Side-chain changes in a minibinder against a Rubritalea SmpA/OmlA domain protein

The target was a lipoprotein SmpA/OmlA domain-containing protein from Rubritalea, possibly a single domain of it: MSKAQHIMLGKGLADLPFGATRDEVSAIFGEPEEVDQIDLGDEESIAWHYWNLGISLNFDESENYQLCTIEVASPEVTLFGKQLIGLKRDEAVAFLDGQNIGASKPETSRGVMYEDVELYLWFNGGELAEIQWGPIETDL

The starting design was a minibinder of 84 residues: MLEELLREARRLIDELEAEGFHVRAVWKILMAFIESKGKLGSPPMQIYRIAKGAMDNPKARRLYSVALQVIDEVVEIVEEEERQ

Predicted structure:
Amino acid sequence: MSKAQHIMLGKGLADLPFGATRDEVSAIFGEPEEVDQIDLGDEESIAWHYWNLGISLNFDESENYQLCTIEVASPEVTLFGKQLIGLKRDEAVAFLDGQNIGASKPETSRGVMYEDVELYLWFNGGELAEIQWGPIETDL
Amino acid sequence: MLEELLREARRLIDELEAEGFHVRAVWKILMAFIESKGKLGSPPMQIYRIAKGAMDNPKARRLYSVALQVIDEVVEIVEEEERQ
């Protein structure tokens, strides 16, 4: 079991898989520091924030309140073995383009999307500040 | 500017709903983000999940782009307010 916080695209974060229940998440990380609820009309979206860890988690009703999005801002987190938080936009994109995960798409001045792996990079002041990703549907 | 982006997002949502695509939750996410002053959730991925089934539709791709620009604009406004 790795103690390092490594991103597993499509799968989760280290020992925390997409599909986890809030009870399962609490067993790993304890109580969240902040909980937000968003009423989307026909469904609800729950966000748990662990500010001290630089992690935010979404549990949407449409996914049966199972973990469906992870956001990280901690510079300690790695993706493909590299700490990307804090890198300049061109550096982060050049690294990820080399990982054979499909072409990046610069969606806005602050955001870059890798649609094939459902990975979003958000830049603040020209430096990568947050990484967001979700589950990928398997072939079966 | 934010007002123009929101008007465009609303128009695209209305048109997509009329075509049978269920995207009105995008509006709720954007309003929640604005009301929280940029502190709620993971809006880019939430919006992507709502729109991804329709992404071959140019209007859905445009809605996604406009929605992300709203998010960026809200952050810019909040950051400017915090500096003043």
């Amino acid at each position: 079991m790795s103690k390092a916080q490594h991103i597993m695209l499509g799968k989760g974060l280290a020992d925390l898989p997409f599909g986890a229940t809030r009870d399962e998440v609490s067993a790993i990380f304890g109580e969240p520091e902040e909980v937000d609820q968003i009423d989307l009309g026909d469904e609800e979206s729950i966000a748990w924030h662990y500010w001290n860890l630089g992690i935010s988690l979404n549990f949407d009703e449409s996914e049966n309140y199972q973990l469906c999005t992870i956001e990280v801002a901690s510079p300690e987190v790695t993706l493909f073995g590299k700490q990307l938080i804090g890198l300049k936009r061109d550096e982060a994109v050049a690294f990820l383009d080399g990982q054979n995960i499909g072409a990046s798409k610069p969606e806005t001045s602050r955001g870059v999307m890798y649609e094939d792996v459902e990975l979003y990079l958000w830049f603040n002041g020209g430096e990568l500040a947050e990484i967001q990703w979700g589950p990928i549907e398997t072939d079966l | 500017m934010l007002e123009e982006l929101l008007r465009e997002a609303r128009r695209l949502i209305d048109e997509l709903e009329a075509e049978g695509f269920h995207v009105r939750a995008v509006w709720k996410i954007l309003m929640a983000f604005i009301e929280s002053k940029g502190k709620l959730g993971s809006p880019p991925m939430q919006i992507y999940r709502i729109a991804k089934g329709a992404m071959d539709n140019p209007k859905a791709r445009r809605l996604y782009s406009v929605a992300l620009q709203v998010i960026d604009e809200v952050v810019e406004i909040v950051e400017e307010e915090e500096r003043q």

Nothing was tested in an assay; all structures and effects on binding were predicted by a model.

The site lay across several target strands and their adjoining loops. Binder helix 2 and the loop after it met one end, around target I38 and L40. Helix 3 crossed the middle, where the target offered M113 and Y120 among acidic residues such as D60 and E118. Helix 4 reached the other end, at target T108, R110 and W122. Every change below was made in the binder.

The first design, Y48V, was predicted to bind more loosely than the start. In helix 3, Y48 had rested against target M113 and E118. The variant could not be placed reliably on the target, so its contacts were unknown, but a short, branched valine probably could not cover the surface that the ring had. Y48 stayed.

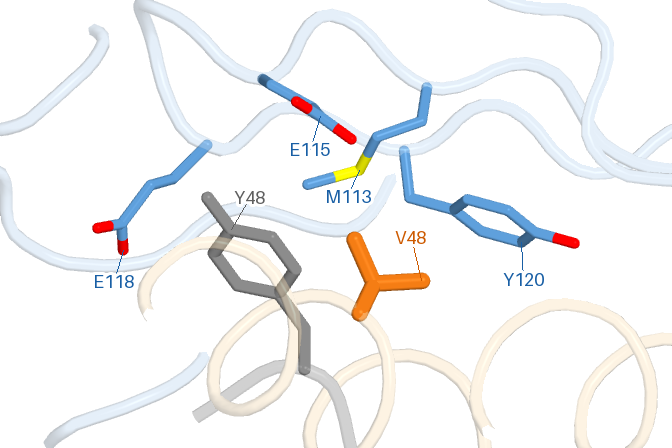
Y48V laid onto the earlier design's pose, with the old side chain gray, the new one orange and target M113, E115, E118 and Y120 blue. The close-ups each come from a single predicted structure, whose polar contacts are dashed; the discussion ignores those that don't recur across predictions.

The K52G/E79D variant was expected to bind far worse than the start, and it had no dependable docked structure. K52 in helix 3 had formed a salt bridge with target E118, while E79 in helix 4 had paired with target R110 and hydrogen-bonded to N124. Glycine removes the charge and tends to destabilize a helix, and aspartate shortens the acid's reach. Either could have contributed, and neither was kept.

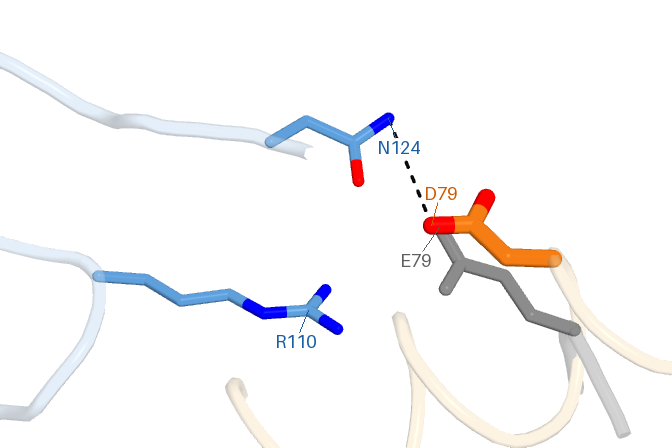
E79D beside target R110 and N124.

For K28T/S65A, the computed effect on binding was about neutral. Threonine at position 28 in helix 2 lay against target L40 as lysine had. S65 in helix 4 had only grazed target E107 and T108, so alanine, with no lasting contact, gave up little. Nearby, binder L68 gained contact with target T108 and binder D72 a hydrogen bond to target S109, without evident benefit. The start remained the best design so far.

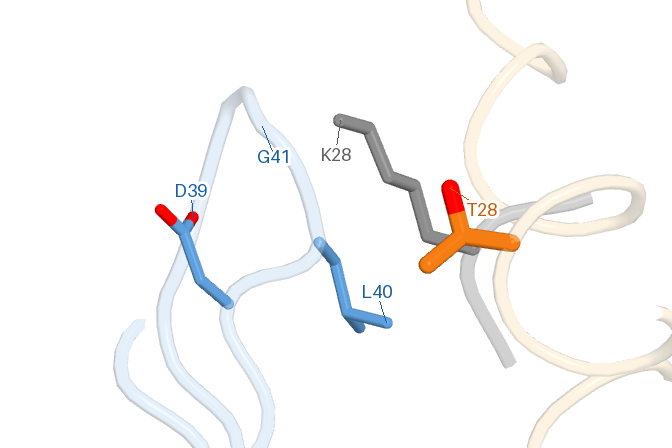
K28T beside target D39, L40 and G41.

In the model, Q46H/L68P appeared to compromise binding severely. Q46 in helix 3 had hydrogen-bonded to target S45, and L68 in helix 4 had leaned on target E107 and Y120. No trustworthy complex emerged. Proline within a helix breaks the backbone hydrogen bonding, which made it the more obvious suspect, although the histidine was never examined alone. Both were dropped.

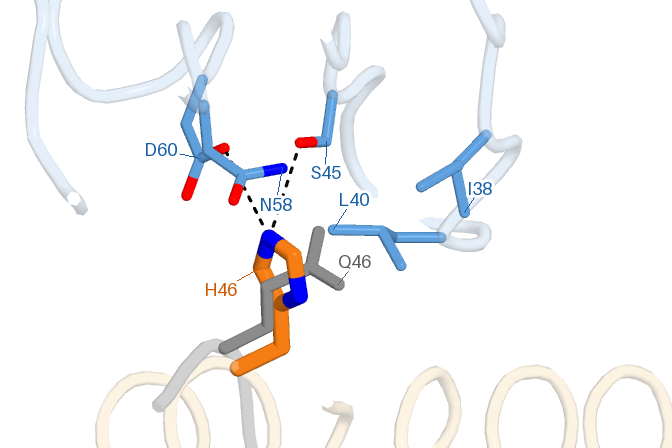
Q46H among target I38, L40, S45, N58 and D60.

M45Q/E79Q gave a binder predicted to be far looser than the start, again with no settled position on the target. M45 in helix 3 had nestled among target T69, E118 and Q132, and glutamine put a polar amide in place of its nonpolar end. At position 79, glutamine removed the charge that had paired with target R110. The two possible costs could not be separated, and the design was set aside.

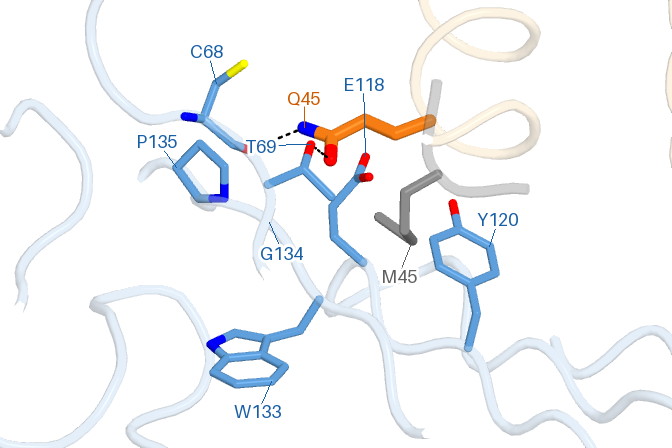
M45Q among target C68, T69, E118, Y120 and W133.

The K28Y variant was predicted to bind the target far better than the start. Lysine had touched only target L40, whereas tyrosine lay against both L40 and G41. Glycine leaves the backbone exposed, and a flat ring plausibly covered this loop better than either lysine or threonine. Elsewhere, binder M45 gained contact with target Y120, and the binder's own L40 lost contact with target I38. K28Y was carried forward.

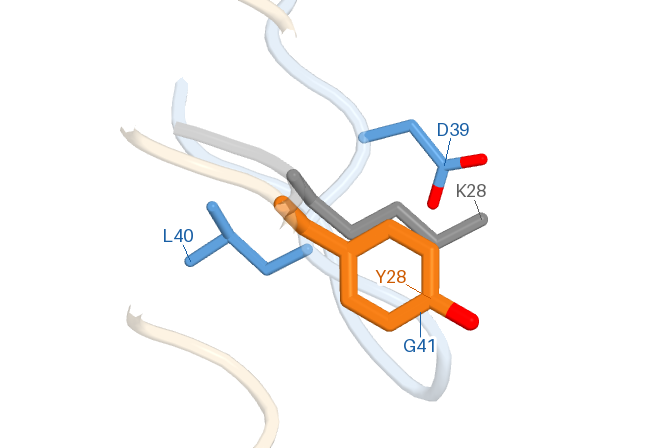
K28Y beside target D39, L40 and G41.

Added to the K28Y design, Q46Y/E76L had a strongly unfavorable computed effect. Where Q46 had hydrogen-bonded only to target S45, tyrosine both touched and hydrogen-bonded to S45, N58 and D60. In helix 4, however, E76 had formed a salt bridge with target R110, and leucine found no stable partner. Binder M45 also lost contact with target M113 and Y120. The missing charge, or a bulky ring shifting helix 3, may have outweighed the new contacts. Neither change was kept.

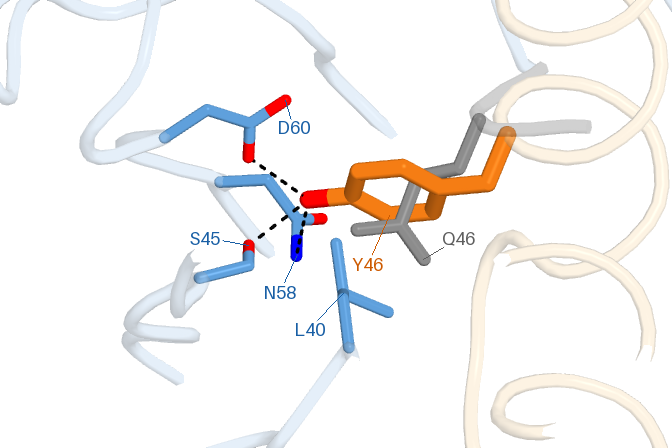
Q46Y beside target L40, S45, N58 and D60.

Y48W/E76D appeared to boost predicted binding over K28Y alone. Tryptophan kept the tyrosine's contacts with target M113, E115 and E118 and added a hydrogen bond to E118, as suits a broad ring bearing an NH donor. Aspartate preserved the salt bridge with target R110. Binder L40 regained target I38, while binder R49 and I71 picked up target E63 and W122, respectively. The gain could not be assigned to either change alone, and both were carried forward, making K28Y/Y48W/E76D the best design so far.

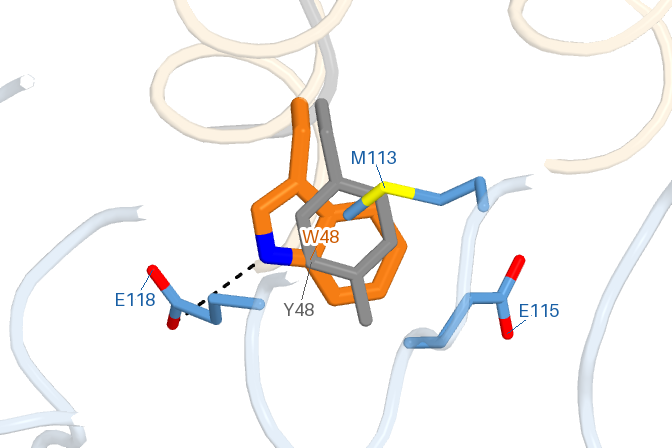
Y48W beside target M113, E115 and E118.

With K52Y, modelled binding was looser than in the best design so far. The salt bridge to target E118 gave way to a ring that only brushed E118 and T138, and binder R49 lost its hydrogen bond to the backbone of target C68. This acidic part of the site seemed to suit a positive charge better than an aromatic surface, and K52 stayed.

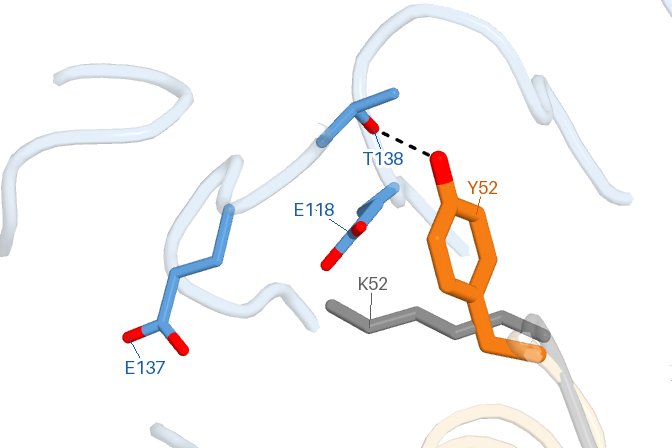
K52Y near target E118, E137 and T138.

The P44L/D72F variant was expected to bind far worse, and no reliable complex was obtained. P44, early in helix 3, had sat against target Y120. D72 in helix 4 had hydrogen-bonded to target T108 and S109 and to the backbone of S109 and R110. Phenylalanine's side chain cannot make those bonds, and leucine may have fitted poorly in the compact proline's place. Both changes were discarded.

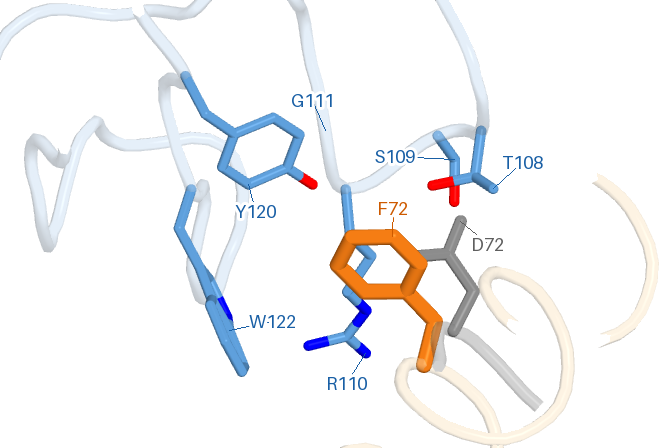
D72F beside target T108, S109, R110, G111, Y120 and W122.

The predicted effect of D72S/D76W was also strongly unfavorable. Serine kept a hydrogen bond to target T108 and contact with R110, but lost the bonds to S109 and the loop backbone. Tryptophan at position 76 only skimmed target R110, where aspartate had formed a salt bridge. Removing two acids together probably weakened the hold on this arginine-bearing loop, and both aspartates were retained.

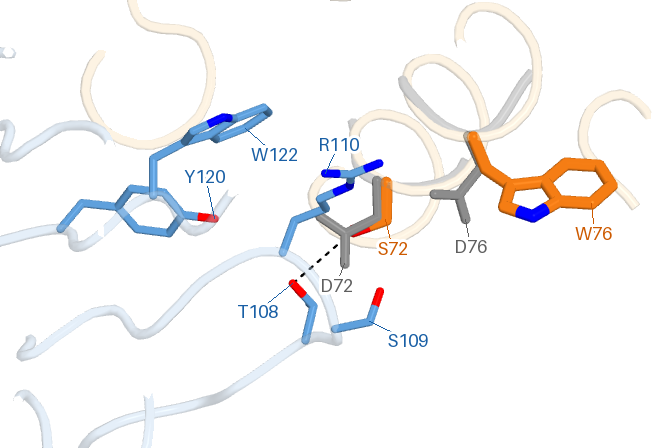
D72S/D76W beside target T108, S109, R110, Y120 and W122.

V75A appeared to be neutral in the model. Alanine in this helix 4 position still touched target R110 and W122, as valine had. The extra methyl groups of valine may have added little, or alanine's preference for helices may have offset their loss. With no clear gain, the change was not carried forward.

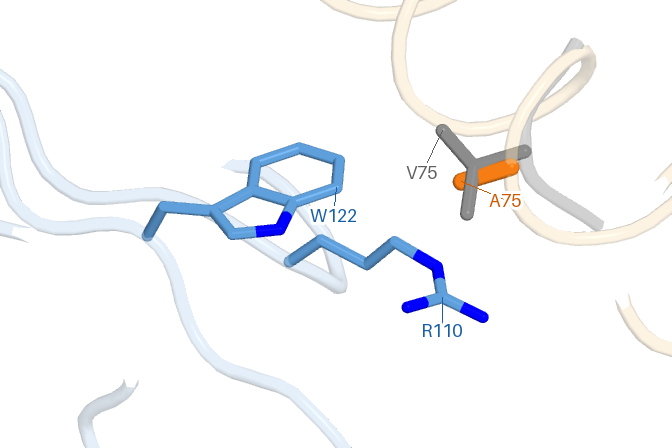
V75A beside target R110 and W122.

E79A was predicted to leave the binder looser than the best design so far. Glutamate had formed a salt bridge with target R110, and alanine made no persistent contact. Because this change came alone, it suggested that the acid at position 79 mattered even with binder D76 available to the same arginine. E79 was retained.

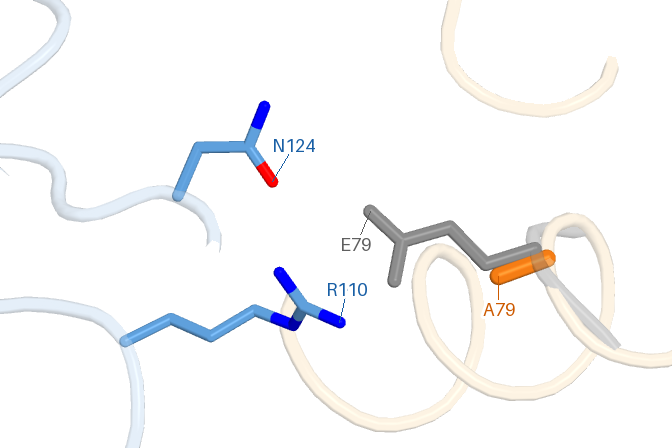
E79A near target R110 and N124.

The A32E/D72N variant was computed to bind far worse. A32 in helix 2 had scarcely reached target I38, and glutamate made only glancing contact with I38 and D39, bringing like charges near each other. Asparagine at position 72 still hydrogen-bonded to target S109 and R110, but lacked the aspartate's bonds to T108 and the loop backbone. Binder W48 also lost its hydrogen bond to target E118. Repulsion at one end, a poorer loop fit at the other, or both could explain the result. Neither change was kept.

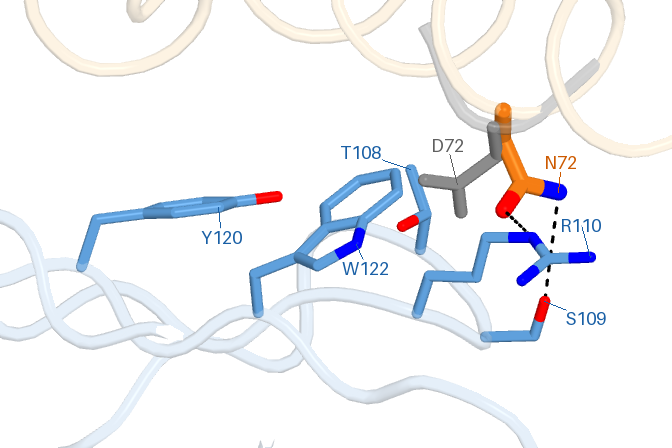
D72N beside target T108, S109, R110, Y120 and W122.

For M45I/I71L, the predicted effect was about neutral. Isoleucine kept the methionine's contacts and added target L119 and Y120, whereas leucine at position 71 in helix 4 lost touch with target W122. Binder R49 traded its salt bridge with target D60 for bridges with E63 and E118, and binder W48 lost its hydrogen bond to target E118. Gains and losses may have cancelled, and the best design so far was unchanged.

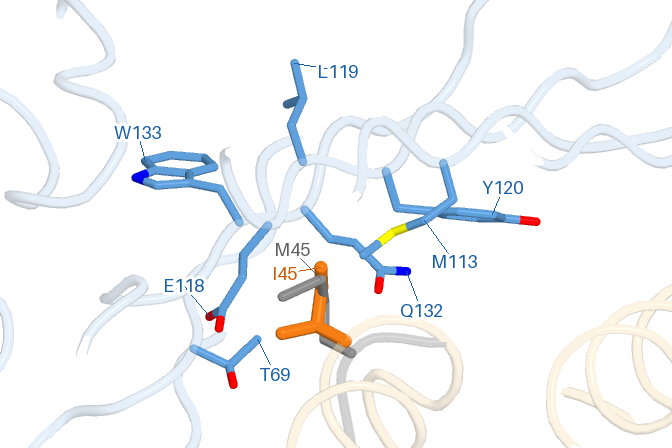
M45I among target T69, M113, E118, L119, Y120, Q132 and W133.

A32L/D76N appeared to compromise modelled binding. Despite its size, leucine at position 32 made only faint contact with target I38 and D39. Asparagine at position 76 reduced the salt bridge with target R110 to a hydrogen bond, and binder L40 lost contact with target I38. A cost from losing the charge would fit the earlier leucine and tryptophan variants at position 76, though each of these came with another change. The pair was not adopted.

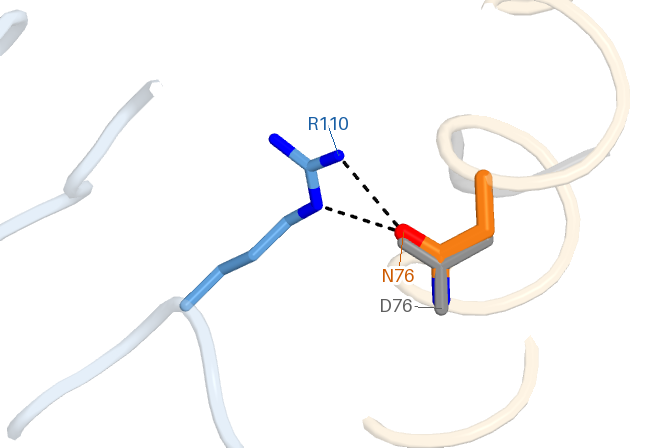
D76N beside target R110.

The best design overall was K28Y/Y48W/E76D, which had a confidently modelled interface and was predicted to bind far better than the start: MLEELLREARRLIDELEAEGFHVRAVWYILMAFIESKGKLGSPPMQIWRIAKGAMDNPKARRLYSVALQVIDEVVDIVEEEERQ

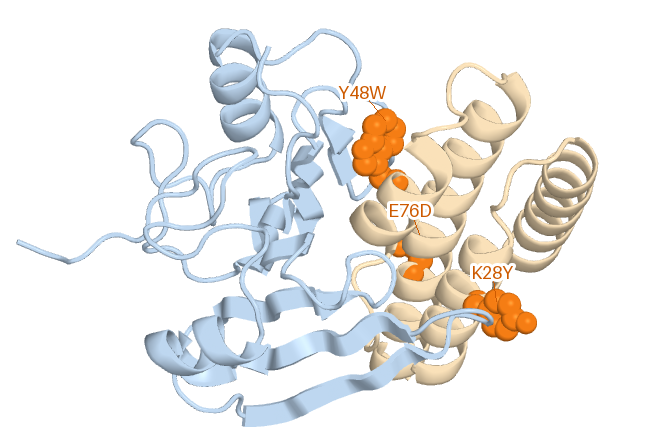
The final complex, with the target pale blue, the binder pale orange and the side chains of K28Y/Y48W/E76D as orange spheres.

Taken together, the predictions favored an aromatic ring at binder position 28, over target L40 and G41; tyrosine there gave the only gain traceable to a single change. In helix 3 they favored a large aromatic at 48 against target M113 and E118, a positive charge at 52 for target E118, and probably a nonpolar side chain at 45. Binder S42 and R49 supplied further polar contacts but were never varied. In helix 4 the predictions favored acids around the target loop from T108 to R110: aspartate at 72 for its hydrogen bonds, with aspartate at 76 and glutamate at 79 pairing with the arginine. Of those three, only position 79 was changed in isolation.

The predictions argued against shrinking position 48 to valine, giving up the charge at 52, or removing the acids facing target R110. With less certainty, because the changes came in pairs, they also disfavored proline at 68, leucine at 44, rings at 46 and larger residues at 32. Alanine was tolerated at 65 and 75. Added contacts alone did not ensure better predicted binding, and the designs that improved gained aromatic surface while keeping the charged pairs in place.